The target is a bacterial BFN domain-containing protein.

Target sequence: MVKRVIEVKVLGFARDKERDAPILLLEEEGEARRVLPIWIGEYEADAIIRGLNNLPYPRPLTHELIVSIIKGLGFELMKVEVTKLVNGTYYANIVLRKDNTIYEIDSRPSDAIALASIVKAPIYVSEDVMESSSIKIDIEENREMDVRKYLRNVNPEDFGETEL

Starting nanobody, numbered sequentially rather than by an antibody scheme: EVQLVESGGGLVQPGGSLTLSCAASGSNFGYYDFAWYRQAPGKKRELVAGITVANRTYYMDSVKGRFTISRDNAKNSVYLQMNSLRAEDTAVYYCAARDYRDWGDPDYWGQGTLVTVSS

Backbone model:
Amino acid sequence: MVKRVIEVKVLGFARDKERDAPILLLEEEGEARRVLPIWIGEYEADAIIRGLNNLPYPRPLTHELIVSIIKGLGFELMKVEVTKLVNGTYYANIVLRKDNTIYEIDSRPSDAIALASIVKAPIYVSEDVMESSSIKIDIEENREMDVRKYLRNVNPEDFGETEL
Amino acid sequence: EVQLVESGGGLVQPGGSLTLSCAASGSNFGYYDFAWYRQAPGKKRELVAGITVANRTYYMDSVKGRFTISRDNAKNSVYLQMNSLRAEDTAVYYCAARDYRDWGDPDYWGQGTLVTVSS
């Protein structure tokens, strides 16, 4: 049976006040309203935003440098996938292509999503991760705000993280 | 820190259109979520529309299909296109900003621009 994946987009960010850490919010495309929160580092959150908004930087920063290396070696970044949660840590793959060969590179979700944001590649999450770790509340009117209010009262250990 | 200055308010007839602008000064415009709020006399300030750092938009039900929020990171500006205006849209409209890392309500507010919908 082929493992199902769900396409997601960055909805925005929240903040864990106790850990003083960003929370990346990934929203499922389509009629399902699932949102996956991932605790990430400040550096990686900034890189995601720079990619999404094409923000300027005076010198190549780490994530932009990685993209330049990938492209300079003739690879195309096809997609990224958040594949599993093991012992509170999310795992991801960066999927590259060169000369009709596919390469899968292990990565933290935060780094993978930053690279995807820079090159505008699609982001996927495995169905298992969405089922086990997503928020399942109706947040239609003020989705970002309702998710932020929900996250104020959760135990972070009930969710996965990339790195803090 | 960001300072916000709204413009574009005025008097308009029912069914008319206005475009509100919010000019943001300061660095890091691309790291802020923005929203428009409004407050009619004697009423609570209410969220009208918002746009995240990821360009995701959301609207209160009464304005969906009539209002469109947008941002232009190159011009450090946020816009609210208001079409099919009604008398109940009369209010002072405020531009608000929140650093994407912050919780809760916006930290920075403009001084507001008055929109009056009247014949």
């Amino acid at each position: 049976m082929v493992k199902r994946v769900i396409e997601v987009k960055v909805l925005g960010f929240a903040r864990d006040k106790e850990r003083d850490a960003p929370i990346l919010l990934l929203e499922e495309e389509g009629e399902a309203r699932r949102v996956l929160p991932i605790w990430i580092g400040e550096y990686e959150a900034d890189a995601i935003i720079r990619g999404l908004n094409n923000l300027p930087y005076p010198r190549p920063l780490t994530h932009e440098l990685i993209v330049s290396i990938i492209k300079g070696l003739g690879f195309e970044l096809m997609k990224v996938e958040v594949t599993k949660l093991v012992n509170g840590t999310y795992y991801a793959n960066i999927v590259l292509r060169k000369d009709n060969t596919i390469y899968e590179i292990d990565s933290r979700p935060s780094d993978a999503i930053a690279l995807a944001s820079i090159v505008k590649a699609p982001i996927y999450v495995s169905e298992d991760v969405m089922e086990s770790s997503s928020i399942k509340i109706d947040i239609e009117e003020n989705r970002e705000m309702d998710v932020r209010k929900y996250l104020r009262n959760v135990n972070p250990e009930d969710f996965g993280e990339t790195e803090l | 820190e960001v300072q916000l200055v709204e413009s574009g308010g005025g008097l308009v007839q029912p069914g008319g259109s206005l475009t509100l602008s919010c000019a943001a000064s300061g660095s890091n415009f691309g790291y802020y979520d923005f929203a428009w709020y409004r407050q009619a006399p004697g009423k609570k300030r209410e969220l009208v529309a918002g746009i995240t750092v990821a360009n995701r938009t959301y609207y209160m039900d009464s304005v969906k299909g009539r209002f469109t929020i947008s941002r232009d990171n190159a011009k450090n500006s946020v816009y609210l296109q208001m079409n099919s205006l009604r008398a109940e849209d009369t209010a002072v409209y405020y531009c608000a900003a929140r650093d994407y890392r912050d919780w809760g309500d916006p930290d920075y507010w403009g001084q507001g621009t008055l929109v009056t919908v009247s014949s």

All structures and binding outcomes described here are computational predictions, and none has been measured.

The first trial makes N55Y in CDR2, where the binder's Asn55 only grazes target Asn53. The mutation appears to impair predicted binding and is dropped. Tyr55 is just as peripheral, while binder Gly30 loses its backbone hydrogen bond to Asn53, suggesting that the ring disturbs its surroundings and offers nothing in return.

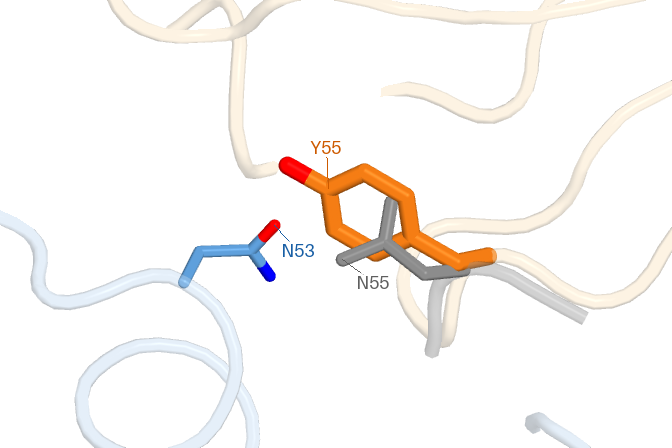
N55Y beside target Asn53, with the old side chain gray, the new one orange and target residues blue. Dashes in these pictures mark polar contacts in a single prediction; the description keeps to bonds found in a majority of the models.

Y31P replaces a CDR1 tyrosine that rests against target Asp46, Ile49 and Leu55. When it is introduced into the starting design, predicted binding is greatly weakened, and Tyr31 stays. The variant cannot be placed reliably on the target. Proline removes a broad aromatic surface and may also distort the loop.

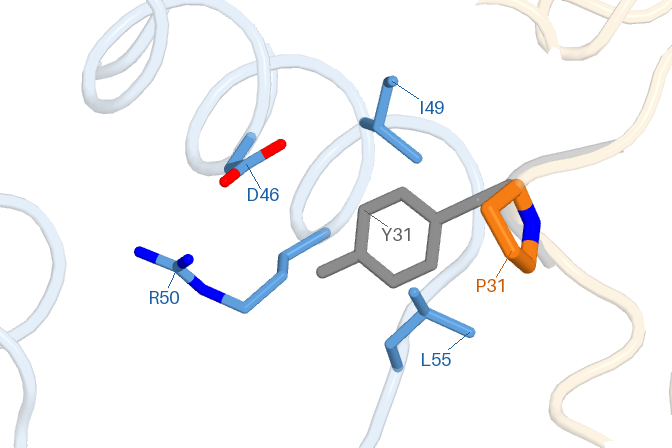
Y31P with target Asp46, Ile49, Arg50 and Leu55.

Y100W alters a CDR3 tyrosine that lies against target Phe13, Ala45 and Ile49 and hydrogen-bonds to Asp46. The mutation is predicted to render the binder stickier, and this becomes the best design so far. Trp100 keeps the nonpolar contacts and also reaches target Pro22 and Glu42, so the larger ring probably fills the site more fully. Binder Tyr31 takes over hydrogen bonding to Asp46, and binder Asp102 gains a salt bridge to target Arg15.

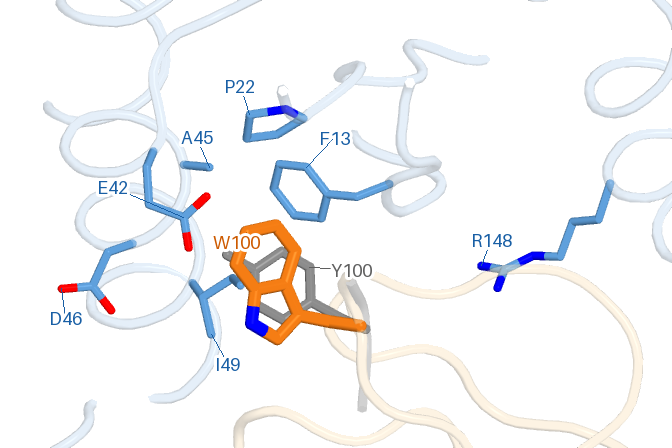
Y100W among target Phe13, Pro22, Glu42, Ala45, Asp46 and Ile49.

Y31Q+D105I changes Tyr31, now hydrogen-bonded to target Asp46, and a CDR3 aspartate that brushes target Lys149 and Arg152. Relative to the best design so far, the pair makes a far poorer predicted binder and is discarded. No dependable bound arrangement emerges. Loss of the Tyr31 ring is a plausible cause, as with proline, but the effect of D105I cannot be separated from it.

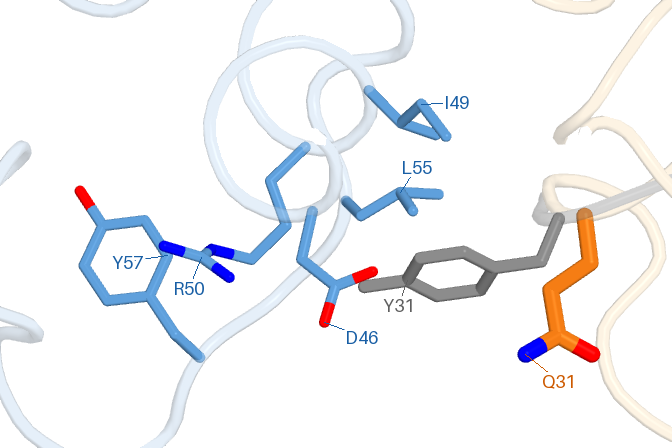
Y31Q with target Asp46, Ile49, Arg50, Leu55 and Tyr57.

G104I adds a side chain to a CDR3 glycine in marginal contact with target Arg152. The G104I form is predicted to perform on a par with the best design so far and is not kept. Ile104 meets target Met145, Lys149 and Arg152, but the salt bridge from binder Asp102 to target Arg15 disappears. Gains and losses may cancel, or nonpolar contact may be worth little on this charged patch.

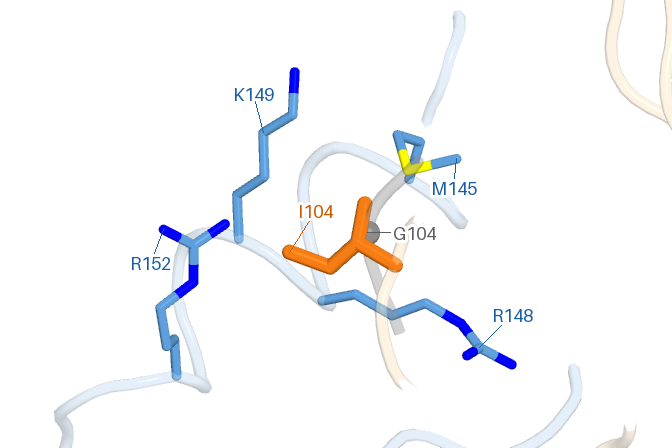
G104I near target Met145, Arg148, Lys149 and Arg152.

Y59F removes the hydroxyl from a CDR2 tyrosine that has no persistent partner on the target. It is computed to be binding-neutral and is set aside. Phe59 is equally unengaged, which probably explains the result, although binder Trp100 loses touch with target Glu42.

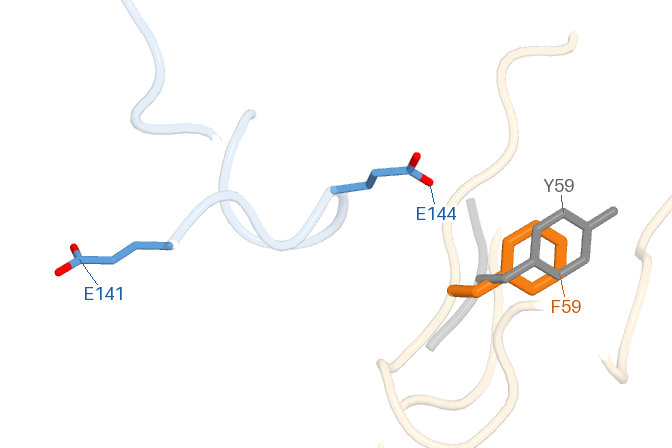
Y59F with target Glu141 and Glu144.

R98K+W100Y changes a CDR3 arginine close to the like-charged target Arg148, and restores tyrosine where Trp100 covers the site around target Phe13. The pair appears to have no appreciable effect on predicted binding, so Arg98 and Trp100 remain. Lys98 makes no lasting contact, and Tyr100 hydrogen-bonds to target Asp46 in place of binder Tyr31 while giving up target Pro22 and Glu42. Since tryptophan earlier outperformed tyrosine, reduced repulsion at position 98 may offset the reversion, though R98K is not tested alone.

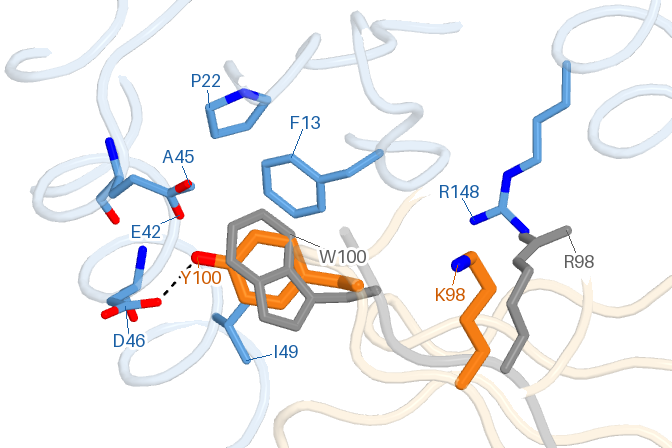
R98K+W100Y with target Phe13, Asp46, Ile49 and Arg148.

Y58N+G104D replaces a CDR2 tyrosine lying against target Glu144 and Met145, along with the glycine beside target Arg152. When both are introduced, predicted binding improves, and the variant becomes the best design so far. Asn58 hydrogen-bonds to target Asn142 and Asp104 forms a salt bridge with Arg152, although binder Arg101 and Asp102 lose their salt bridges. Both new side chains seem suited to their polar surroundings, and either could account for the gain.

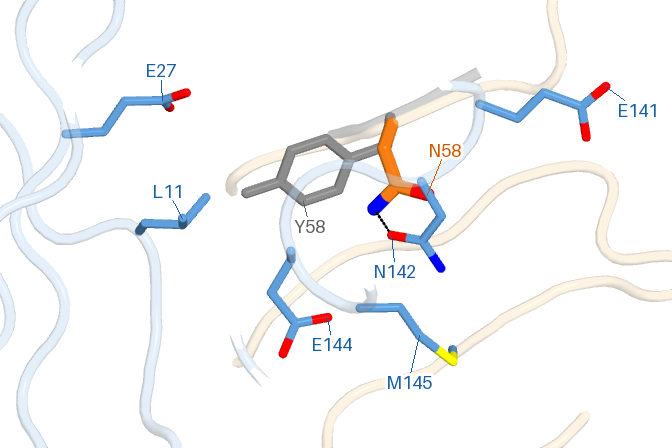
Y58N near target Glu141, Asn142, Glu144 and Met145.

V53T alters a CDR2 valine that nestles against target Phe13 and Ile49 and makes a backbone hydrogen bond to target Asn53. The mutation is expected to render the binder less sticky, and valine is retained. Thr53 keeps the hydrogen bond but loses the nonpolar contacts. Threonine resembles valine in shape, so the likely problem is a hydroxyl facing a hydrophobic surface.

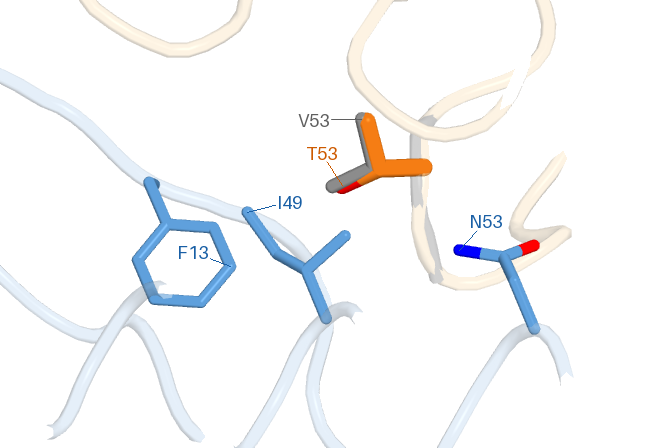
V53T with target Phe13, Ile49 and Asn53.

Y31F+D105E removes the hydroxyl through which Tyr31 can bond to target Asp46 and lengthens Asp105, which now has no regular target contact. Relative to the best design so far, this makes a poorer predicted binder, and neither mutation is kept. Phe31 still rests on target Asp46, Ile49 and Leu55 but lacks the hydrogen bond, while Glu105 remains unengaged. The missing bond is the more obvious explanation, although backbone hydrogen bonds appear elsewhere and D105E may contribute.

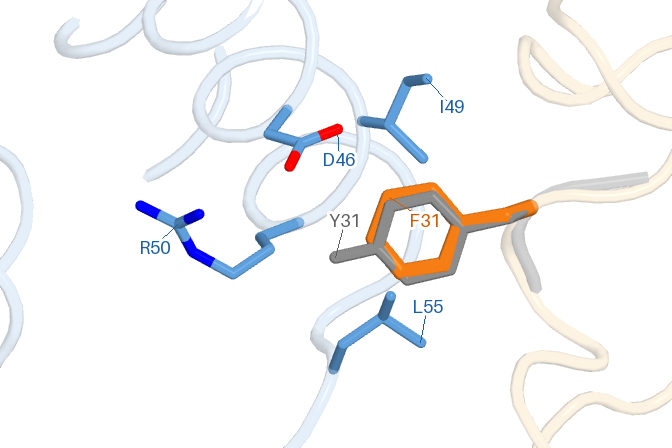
Y31F with target Asp46, Ile49, Arg50 and Leu55.

G30R replaces the CDR1 glycine whose backbone hydrogen-bonds to target Asn53. The G30R form is predicted to perform far worse than the best design so far and is rejected. Arg30 leans on target Leu55 and the hydrogen bond is gone. That exchange alone does not explain so large a drop, and a flexible, positively charged side chain may be unwelcome here.

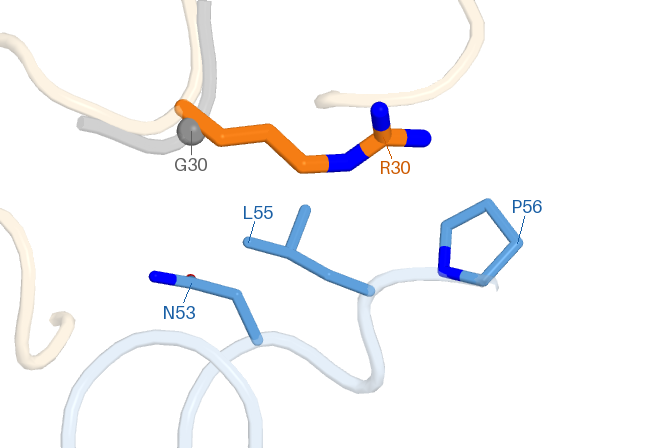
G30R beside target Asn53, Leu55 and Pro56.

N58R+W100S changes the asparagine bonded to target Asn142 and the tryptophan spanning target Phe13, Pro22, Glu42, Ala45 and Ile49. The pair is a large loss for predicted binding and is discarded. Ser100 only skims Phe13 and Ile49, and Arg58 lies against target Ile139 and Arg143. The binder shifts, bringing its Trp103 onto Phe13 and breaking the salt bridge from its Asp33 to target Arg148. Emptying the aromatic site probably matters, but Arg58 may share responsibility.

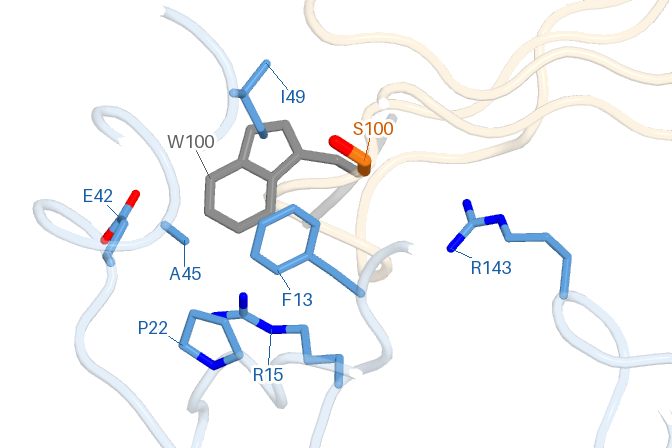
W100S among target Phe13, Pro22, Glu42, Ala45 and Ile49.

N55P returns to the CDR2 asparagine at the edge of target Asn53. It appears to impair predicted binding, so Asn55 stays. Pro55 remains peripheral, but binder Leu47, Thr52 and Arg56 lose packing against target Asn142, Leu11 and Lys9, respectively. As with tyrosine, the harm seems indirect, perhaps because asparagine supports a turn that positions nearby residues.

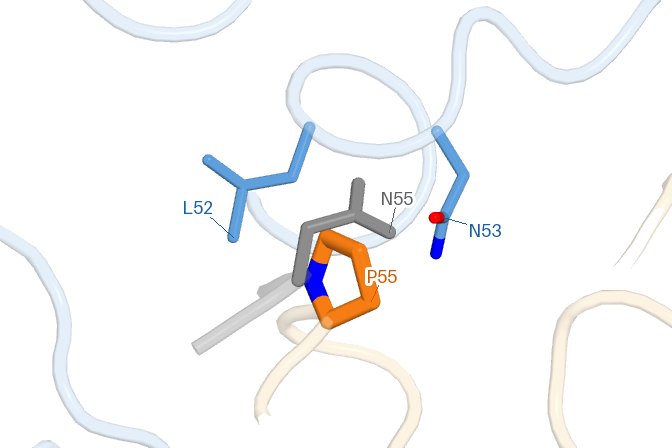
N55P beside target Leu52 and Asn53.

R101Q+W103F changes CDR3 at Arg101, which touches target Arg15 and makes a backbone hydrogen bond to it, and at Trp103, which contacts target Arg15, Lys17 and Arg152. When the pair is introduced, predicted binding is weakened, and it is not carried forward. Gln101 hydrogen-bonds to Arg15, while Phe103 trades Lys17 for target Ala14 and adds a backbone bond to Arg152. Binder Val53 also loses target Ile49. The smaller ring or the loss of positive charge near target Glu42 could be responsible.

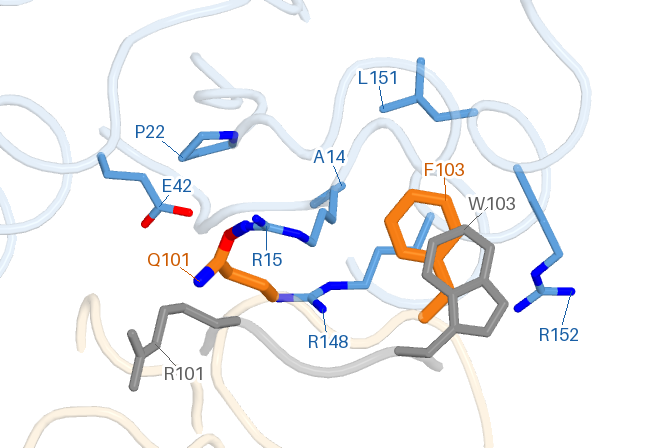
R101Q+W103F with target Ala14, Arg15, Glu42 and Arg152.

T52N+Y59N alters CDR2 at Thr52, which contacts target Leu11 and Glu144 and hydrogen-bonds to the Leu11 backbone, and at Tyr59, now in faint contact with target Glu141. The pair is predicted to render the binder stickier and gives the best design so far. Asn52 keeps the backbone bond and adds a hydrogen bond to Glu144, which loses its salt bridge to binder Arg98. Binder Arg56 gains a bond to the backbone of target Val10, while Asn59 only brushes target Asn142. The bridging amide of Asn52 is a plausible cause, but neither mutation is tested alone.

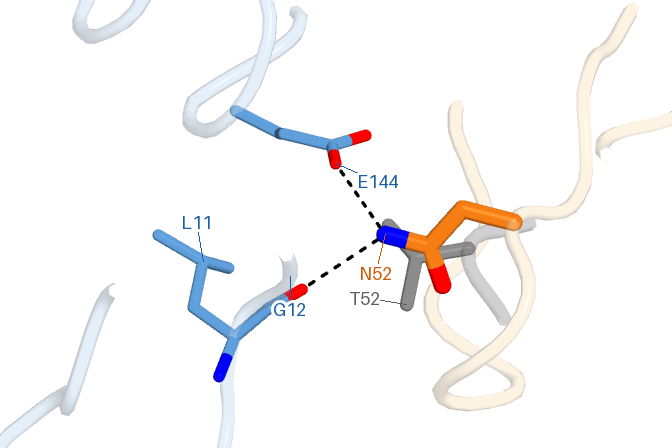
T52N with target Leu11, Gly12 and Glu144.

G30Y puts a ring on the glycine that bonds through its backbone to target Asn53. Relative to the best design so far, it makes an equivalent predicted binder, and glycine is retained. Tyr30 lies against target Asn53 and Leu55, perhaps compensating for the lost hydrogen bond and for contacts lost by binder Ala54 and Asn73. Bulk alone is therefore unlikely to explain the arginine result.

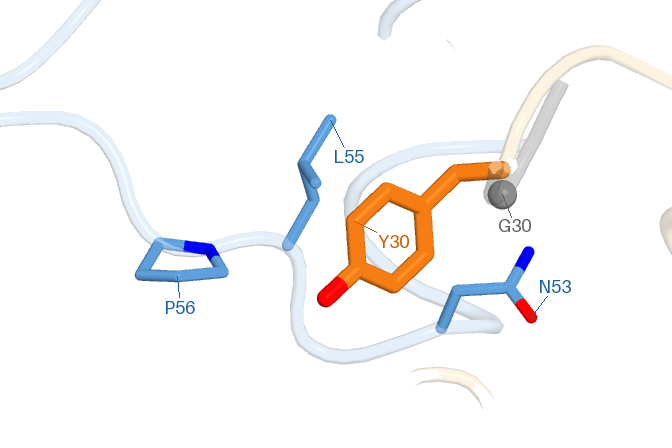
G30Y beside target Asn53, Leu55 and Pro56.

The best design overall carries T52N+Y58N+Y59N+Y100W+G104D. It has a confidently modelled interface and is predicted to bind far better than the start.

Final sequence: EVQLVESGGGLVQPGGSLTLSCAASGSNFGYYDFAWYRQAPGKKRELVAGINVANRTNNMDSVKGRFTISRDNAKNSVYLQMNSLRAEDTAVYYCAARDWRDWDDPDYWGQGTLVTVSS

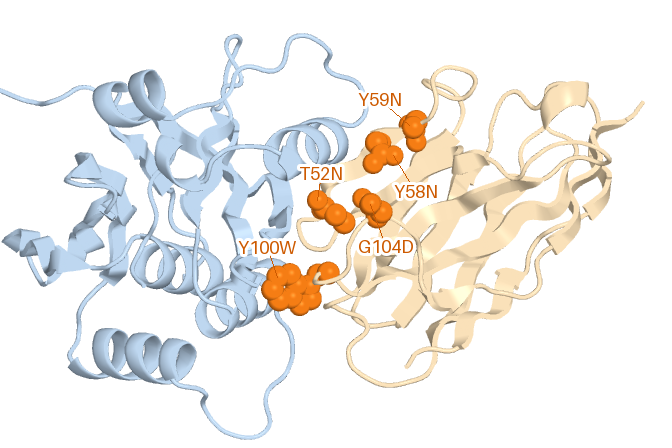
The final complex, with the target pale blue, the binder pale orange and side chains that differ from the start as orange spheres.

The predictions favor a binder that covers the nonpolar surface around target Phe13 and Ile49 with a large aromatic at position 100, preferably tryptophan, and a small hydrophobic residue such as valine at 53. Tyrosine suits position 31, where it both covers target Ile49 and Leu55 and hydrogen-bonds to Asp46. Around this core they favor matched polar groups, although the evidence comes from paired mutations: Asn52 between target Leu11 and Glu144, Asn58 at target Asn142, and Asp104 at target Arg152. The favored design also keeps Trp103 against the basic side chains of target Arg15, Lys17 and Arg152, with salt bridges from binder Asp33, Arg56 and Arg101 to target Arg148, Glu27 and Glu42, respectively.

The predictions disfavor proline at binder position 31, threonine at 53, arginine at 30, and tyrosine or proline at 55, despite that residue's limited contact. Combinations that replace Tyr31, remove the ring at 100, or change Arg101 and Trp103 together are also best avoided, and extra bulk at the edge, as with Tyr30 or Ile104, brings no predicted benefit.